# Mutating a minibinder against a Bradyrhizobium HEPN protein

The target is a HEPN AbiU2-like domain-containing protein from Bradyrhizobium.

Target sequence: MNREQAKKIHKHLLDAAAAFRRAEAAIVDVGDDGRKLFADPLVTAVFHLQFKLLRLIYKRFPDLEPPGRPATIDSTLRWEDVSLPSSVLETDLDRVIFSVMKSRWQKFAMVLYCAVERVEKEEALAAPVDFEVFAARIQALVEADLLEAQGNLQMWGHSEVRLKDRSVN

Starting binder: MSSREEAEEELEEELQELLKNWFAKPPSPKELLKAIKKLFGIFAKYFSSDNPDSPSKPFISWEELRRYYNFSVDFIERTYDLFRRR

Co-folded model of the target and the binder:
Amino acid sequence: MNREQAKKIHKHLLDAAAAFRRAEAAIVDVGDDGRKLFADPLVTAVFHLQFKLLRLIYKRFPDLEPPGRPATIDSTLRWEDVSLPSSVLETDLDRVIFSVMKSRWQKFAMVLYCAVERVEKEEALAAPVDFEVFAARIQALVEADLLEAQGNLQMWGHSEVRLKDRSVN
Amino acid sequence: MSSREEAEEELEEELQELLKNWFAKPPSPKELLKAIKKLFGIFAKYFSSDNPDSPSKPFISWEELRRYYNFSVDFIERTYDLFRRR
Repeated sequence: MNREQAKKIHKHLLDAAAAFRRAEAAIVDVGDDGRKLFADPLVTAVFHLQFKLLRLIYKRFPDLEPPGRPATIDSTLRWEDVSLPSSVLETDLDRVIFSVMKSRWQKFAMVLYCAVERVEKEEALAAPVDFEVFAARIQALVEADLLEAQGNLQMWGHSEVRLKDRSVN
Repeated sequence: MSSREEAEEELEEELQELLKNWFAKPPSPKELLKAIKKLFGIFAKYFSSDNPDSPSKPFISWEELRRYYNFSVDFIERTYDLFRRR
């Protein structure tokens, strides 16, 4: 298969993917019974289109993959722009953050999930706090050299964080 | 010793299971982050410094692995956006 043949196939696969996205939206609007009825066959078809056909094109001709969305920037919120509910202290956030942080590298998305889960299940804060607020606070702690990070923290699935190794005595 | 084919089968099974669950019941932001965590766990299993037998192999370079991970995350995020309650 040469590049021009791949481009023709690719165009048709993208058109099919768009048609499947419209069918998925329509099924979502039917409600729970419609979603359950179509779940298996539609998922199988969509998965094969994406991971068996489109990915096959991109493995051979990576430049045909649309410039991916810039690796998804999940949040640009900075700590200086955060307004906390009056019942939630910065030190309360830090306590939750350090309670889920580990010495080994963890994906930033995993740490954010665990922080929000702890607040929800253990009432660790007086009011709920969104993922973006925890992300902004962790970024501030990294900038203050109180945590370590690698990768771009605006991309939660593509960055990692950990405790600093600061043991003394 | 796991083969790369077994790893790809595990990834495909997890992705299809995830999609079935989200298609049957709208996902929350928490479930999106959990899905990204699971993807990382599968991909890291074969390319983490903690796996002594899983350096990059000739048929999967680091660049191919990174593109495959990003392709999978993009697909999950777009599927989440479609299926979440609005």

Every structure and binding effect described here is computed, not measured.

1. The mutant with Leu15Lys, Ile36Tyr and Asp74Gln is predicted to be a much weaker hit than the starting design, our baseline. It has no reliable bound pose. Leu15, in the binder's first helix, rests against target Phe47 and Phe51, an aromatic patch that probably suits lysine poorly. The other two positions had no steady contact with the target.

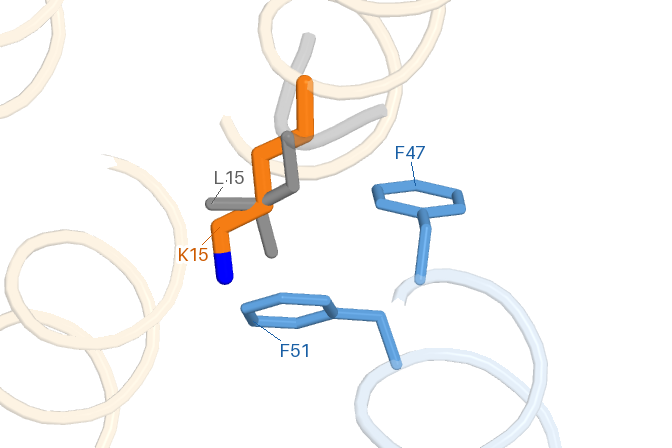
Leu15Lys beside target Phe47 and Phe51, with the old side chain gray, the new one orange and target residues blue. Only one of the repeated predictions is pictured each time, with dashes for its possible hydrogen bonds; a bond that most other predictions lack is treated as absent in the text.

2. Given Phe23Met and Phe75Met, predicted binding stays about level. The binder shifts, and Met23 only grazes target Lys36, where phenylalanine had touched a stretch from Ile27 to Val43. Met75, in the third helix, keeps a greasy seat on target Val43, Val46, Phe47 and Phe51. New contacts from the second helix may offset the losses, but the baseline stands.

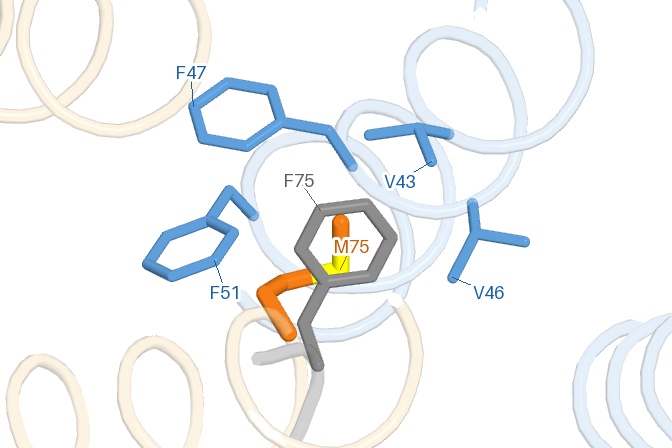
Phe75Met near target Val43, Val46, Phe47 and Phe51, with the old binder laid onto the new pose.

3. Think of Leu15Glu, Lys30Arg and Asn70Asp as a predicted downgrade, with no dependable pose. A charge again replaces the leucine facing the target's two phenylalanines. Binder Asn70 had also hydrogen-bonded to target His158, while Lys30 had no regular partner, so the blame is hard to assign.

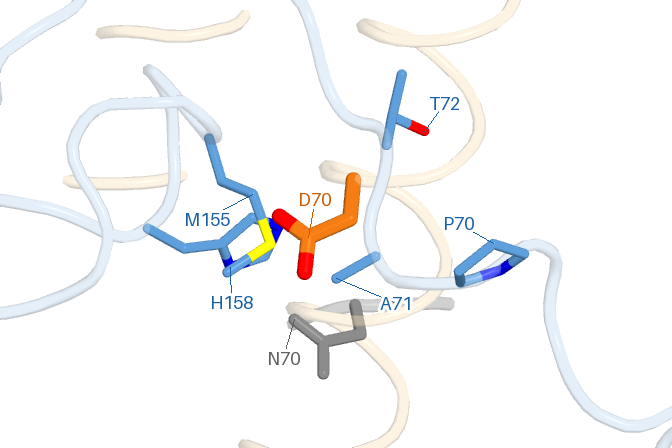
Asn70Asp overlaid on the earlier pose, near target Ala71, Thr72 and His158.

4. Versus the baseline, the Phe23Leu and Phe40Lys mutant is probably a far stronger binder. In a shifted pose, Leu23 lies against target Arg35 and Ala39, and its backbone hydrogen-bonds to Arg35. Lys40, in the second helix, just brushes target Phe131, and binder Arg67 gains a salt bridge to target Glu65. The smaller leucine may let the helix settle better, though neither mutation is tested alone. This becomes the baseline.

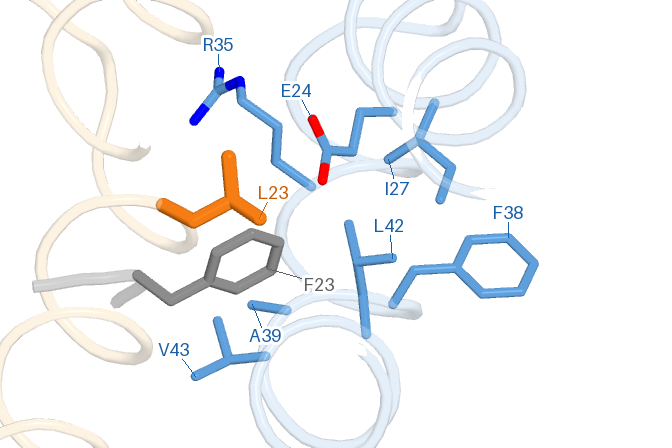
Phe23Leu among target Ile27, Arg35, Phe38, Ala39, Leu42 and Val43.

5. With Leu23Glu, Asp50Gln and Arg78Asn, the binder is a much weaker predicted hit and finds no convincing pose. The mutations replace the leucine on target Arg35 and Ala39 and remove the arginine that paired with target Glu24. Either could matter more than the change at binder position 50, a loop site without steady contacts.

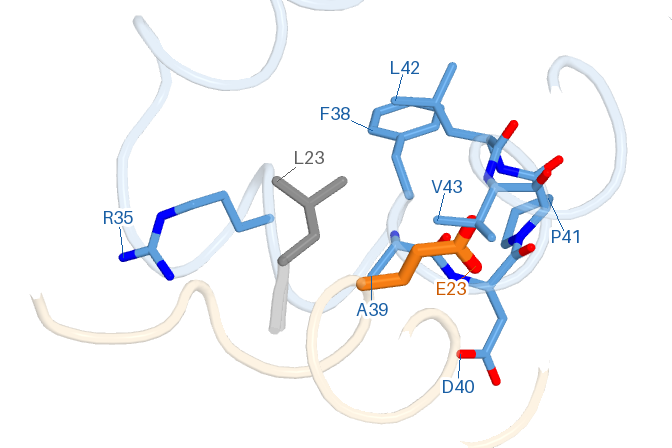
Leu23Glu overlaid on the earlier pose, near target Arg35, Ala39 and Asp40.

6. Modelled binding holds roughly steady with Ala24Arg and Trp62Glu. Where alanine hardly reached the target, Arg24 leans on Ala39 and forms a salt bridge with Asp40. Glu62, however, gives up the tryptophan's contact with target Gly157 and His158 as the pose moves. A gain and a loss may be cancelling, and neither mutation is kept.

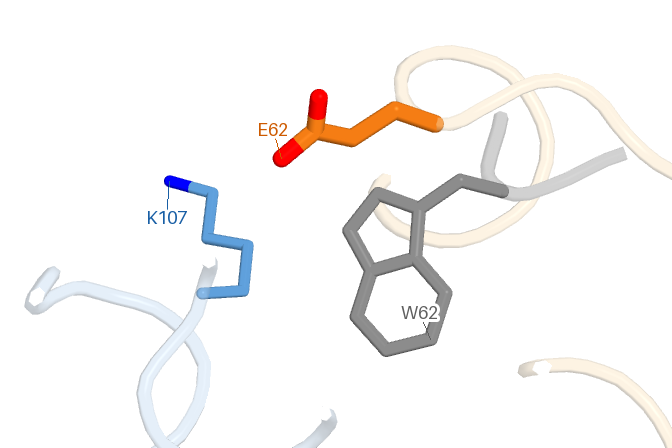
Trp62Glu near target Lys107, with the old binder laid onto the new pose.

7. Gln16Leu, Ala24Glu and Asn51Asp amount to a neutral change in predicted binding. Leu16 covers the same target residues as glutamine, Val43 and Phe47. Binder Glu24 touches target Ala39 and makes a backbone hydrogen bond to Arg35, while the loop residue 51 still only skims target Arg104. The baseline stays.

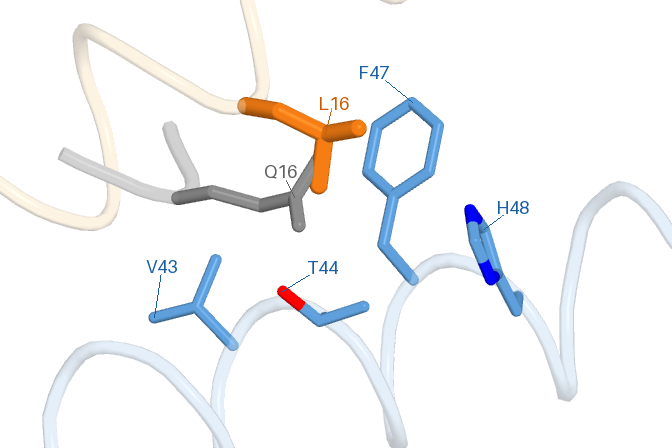
Gln16Leu beside target Val43, Thr44, Phe47 and His48.

8. Against the baseline, the Glu12Leu and Leu19Asp mutant is expected to bind far more weakly. No trustworthy pose emerges. Binder Glu12 had lain on target Phe47 and paired with Lys52, a salt bridge leucine cannot make. Asp19 puts a charge where leucine covered target Val43, so both swaps look chemically mismatched.

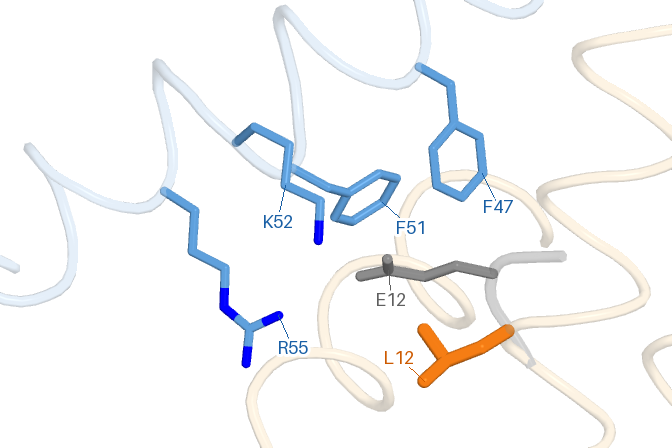
Glu12Leu overlaid on the earlier pose, near target Phe47, Phe51, Lys52 and Arg55.

9. Arg4Leu with Glu77Ser gives a much weaker hit in the prediction. Losing Arg4 removes a like charge near target Arg55, which ought to help. But Ser77 drops the glutamate's salt bridge with target Arg69, and binder Lys20 loses its hold on target Asp40, Val43 and Thr44. Those losses may outweigh the relief.

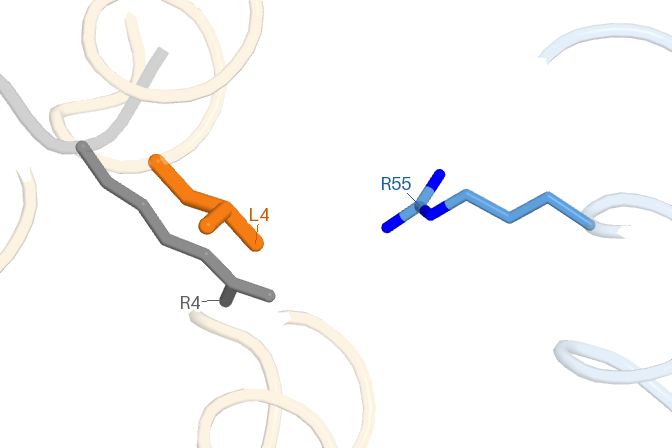
Arg4Leu near target Arg55.

10. Computed binding drops with Lys25Asp and Thr79Gln. Asp25, in the loop after the first helix, loses a faint touch on target Arg35. Gln79 turns a marginal contact with target Glu24 into a hydrogen bond, and binder Lys37 gains a salt bridge to target Asp130. The contacts don't explain the decline.

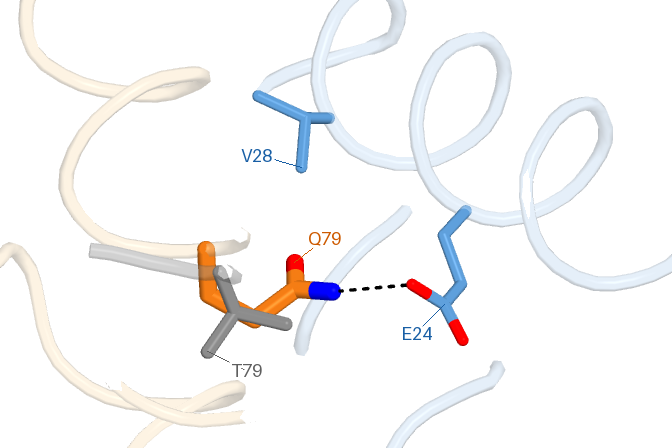
Thr79Gln beside target Glu24 and Val28.

11. Count Pro52Glu, Tyr68Phe and Arg78Pro as a large predicted downgrade, without a credible pose. Binder Pro52 had rested on target Arg104, and Phe68 lacks the hydroxyl that presumably made tyrosine's hydrogen bond to target Arg55. Pro78 removes the salt bridge partner of target Glu24 and may also kink the third helix.

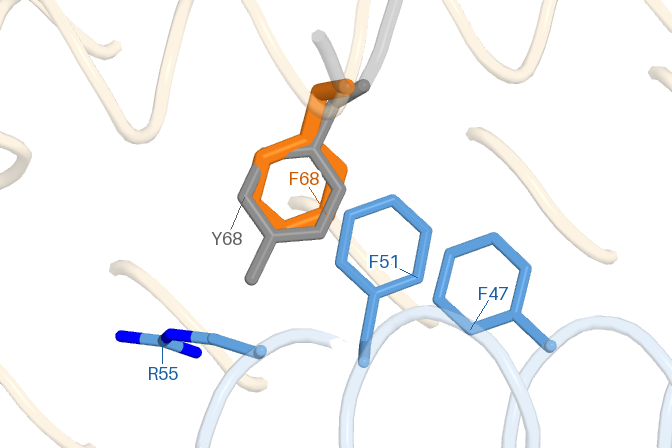
Tyr68Phe beside target Phe47, Phe51 and Arg55.

12. The Ser49Asp and Phe83Leu mutant is likely a far weaker binder than the baseline. Loop residue Asp49 barely reaches target Lys107, while Leu83 trades a light touch on target Val28 for packing on Ala39 and Val43. The binder moves, and its Glu12 and Leu15 both leave target Phe47, which may cost more than the new contacts return.

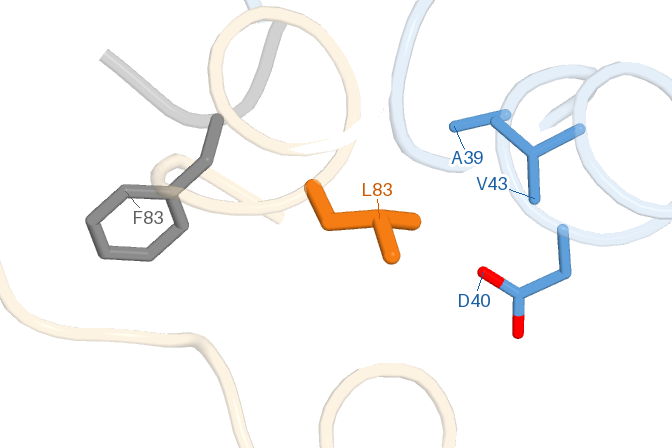
Phe83Leu near target Ala39, Asp40 and Val43, with the old binder laid onto the new pose.

13. Carrying Leu23Arg, Phe47Glu and Arg86Lys, the binder is a much weaker modelled hit. Arg23 pairs with target Asp40 but abandons Arg35 and Ala39. The binder's own residue 47 loses its packing on target Ala109, and its terminal residue stays peripheral. Several salt bridges appear in the shifted pose, yet they seem a poor exchange for packing lost at binder Gln16 and Lys20.

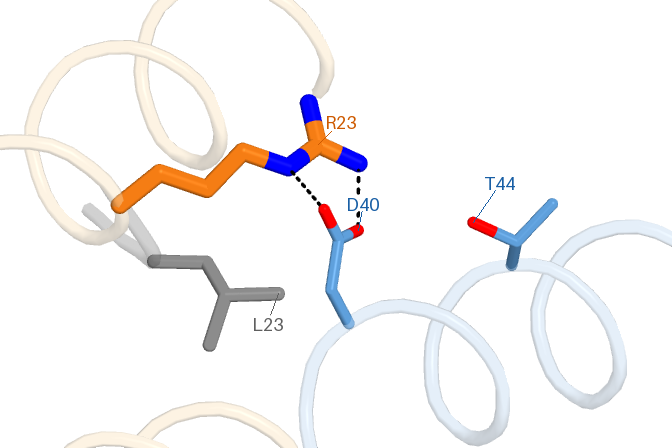
Leu23Arg near target Asp40 and Thr44, with the old binder laid onto the new pose.

14. Predicted binding falls sharply with Leu15Tyr and Arg66Trp. Locally both look attractive: Tyr15 reaches target Phe51 as well as Phe47, and the previously unengaged position 66 now meets target Gly157 and His158. But the pose shifts, and binder Gln16 and Lys20 lose packing on the target. The larger rings may be levering the first helix out of place.

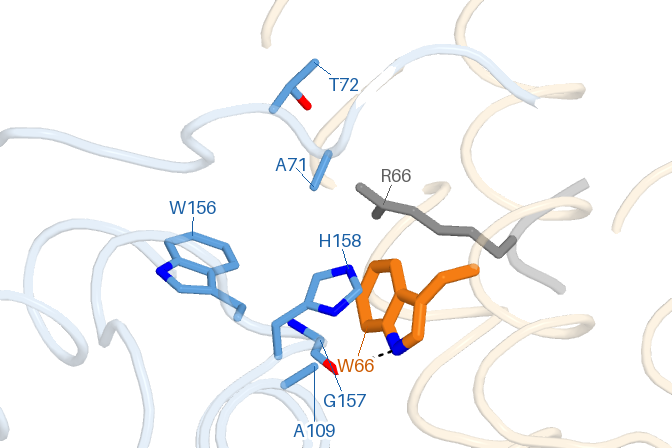
Arg66Trp near target Trp156, Gly157 and His158.

15. Gln16Arg plus Leu23Val is a downgrade to expected binding. Arg16 keeps target Phe47 but lets go of Val43. Val23 retains the backbone hydrogen bond to target Arg35 and the contact with Ala39, but no longer packs against Arg35, perhaps because valine is too short.

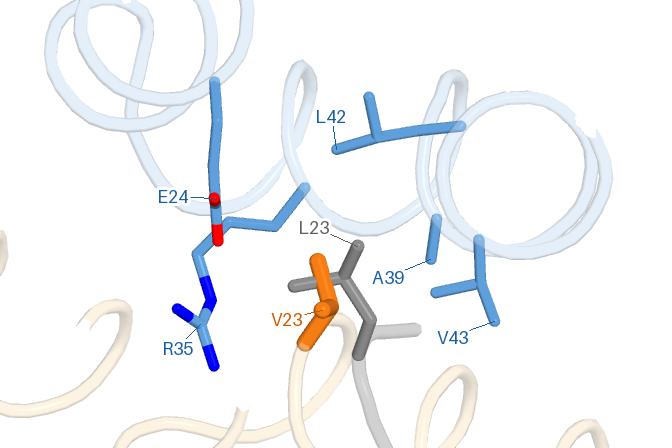
Leu23Val among target Arg35, Ala39, Leu42 and Val43.

16. Relative to the baseline, the Ala24Asn, Phe71Val and Arg78Lys mutant probably binds far more weakly. Its pose is unresolved. Binder Phe71 had spanned target Val46, Phe47, Gln50 and Phe51, a lot of surface for valine to cover. Ala24 was marginal, and Lys78 keeps its charge but may not reproduce arginine's pairing with target Glu24.

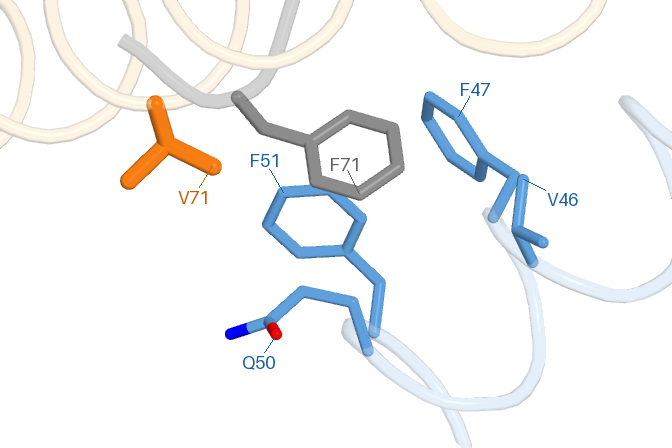
Phe71Val overlaid on the earlier pose, near target Val46, Phe47, Gln50 and Phe51.

17. The mutant with Glu12His, Leu15Phe and Phe71Leu is a much weaker computed hit, again with no settled pose. All three binder positions had touched target Phe47. His12 gives up the charge that paired with target Lys52, while position 15 grows and position 71 shrinks. Being hydrophobic may not be enough here if the shapes don't fit.

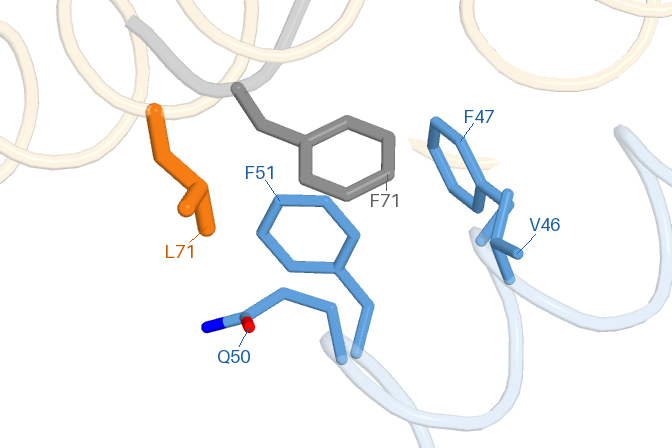
Phe71Leu overlaid on the earlier pose, near target Val46, Phe47, Gln50 and Phe51.

18. With Leu11Phe, Ala24Arg and Ala44Leu, predicted binding rises. Phe11 reaches target Phe51, where leucine had no steady contact, and Arg24 again pairs with target Asp40. In the second helix, Leu44 exchanges alanine's contact with target Tyr113 for a hydrophobic cluster of Ile73, Ala109, Phe131 and Trp156. Any of the three may contribute, and all are kept in the new baseline.

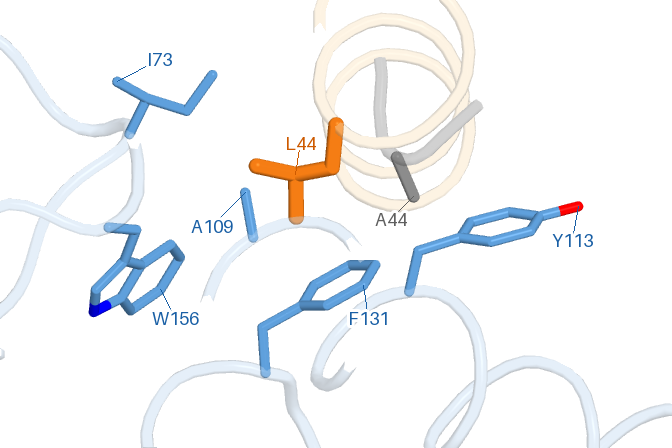
Ala44Leu among target Ile73, Ala109, Tyr113, Phe131 and Trp156, with the old binder laid onto the new pose.

The best design is mutant 18, which adds Leu11Phe, Ala24Arg and Ala44Leu to Phe23Leu and Phe40Lys. It has a confidently modelled interface and is predicted to bind far better than the start.

Final binder: MSSREEAEEEFEEELQELLKNWLRKPPSPKELLKAIKKLKGIFLKYFSSDNPDSPSKPFISWEELRRYYNFSVDFIERTYDLFRRR

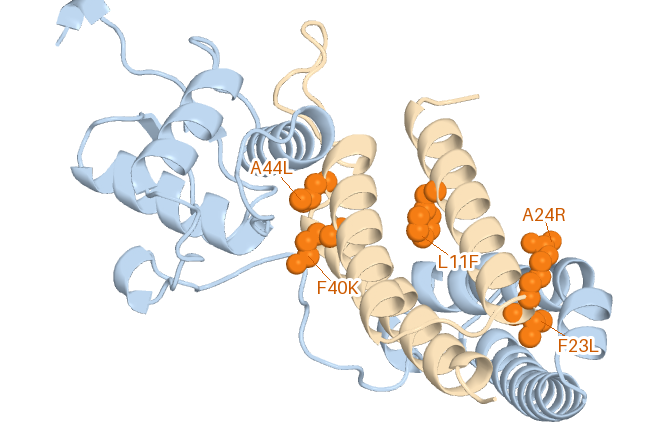
The final complex, with the target pale blue, the binder pale orange and side chains that differ from the start as orange spheres.

So what does this target want? Mutations always came in groups, so each preference is an inference. The predictions favor well-fitted hydrophobic cover of the target helix bearing Val43, Val46, Phe47 and Phe51. The binder supplies it with leucines at 15 and 19 and aromatic rings at 11, 68, 71 and 75, although methionine appears tolerable at 75. They also favor leucine at binder position 23, against target Arg35 and Ala39, and at 44, against the cluster around target Ile73 and Trp156.

Around that packing, the favored design pairs binder Glu12 with target Lys52, Arg24 with Asp40, Lys40 with Glu132 and Glu77 with Arg69. Binder Arg78 looks worth keeping too: every mutant replacing it fares much worse, though its bridge to target Glu24 is absent from the final model.

The predictions argue against charges at binder positions 15, 19 and 23, rings at 15, and smaller side chains at 71. They also warn against adding salt bridges or bulk when the first helix loses its packing in return.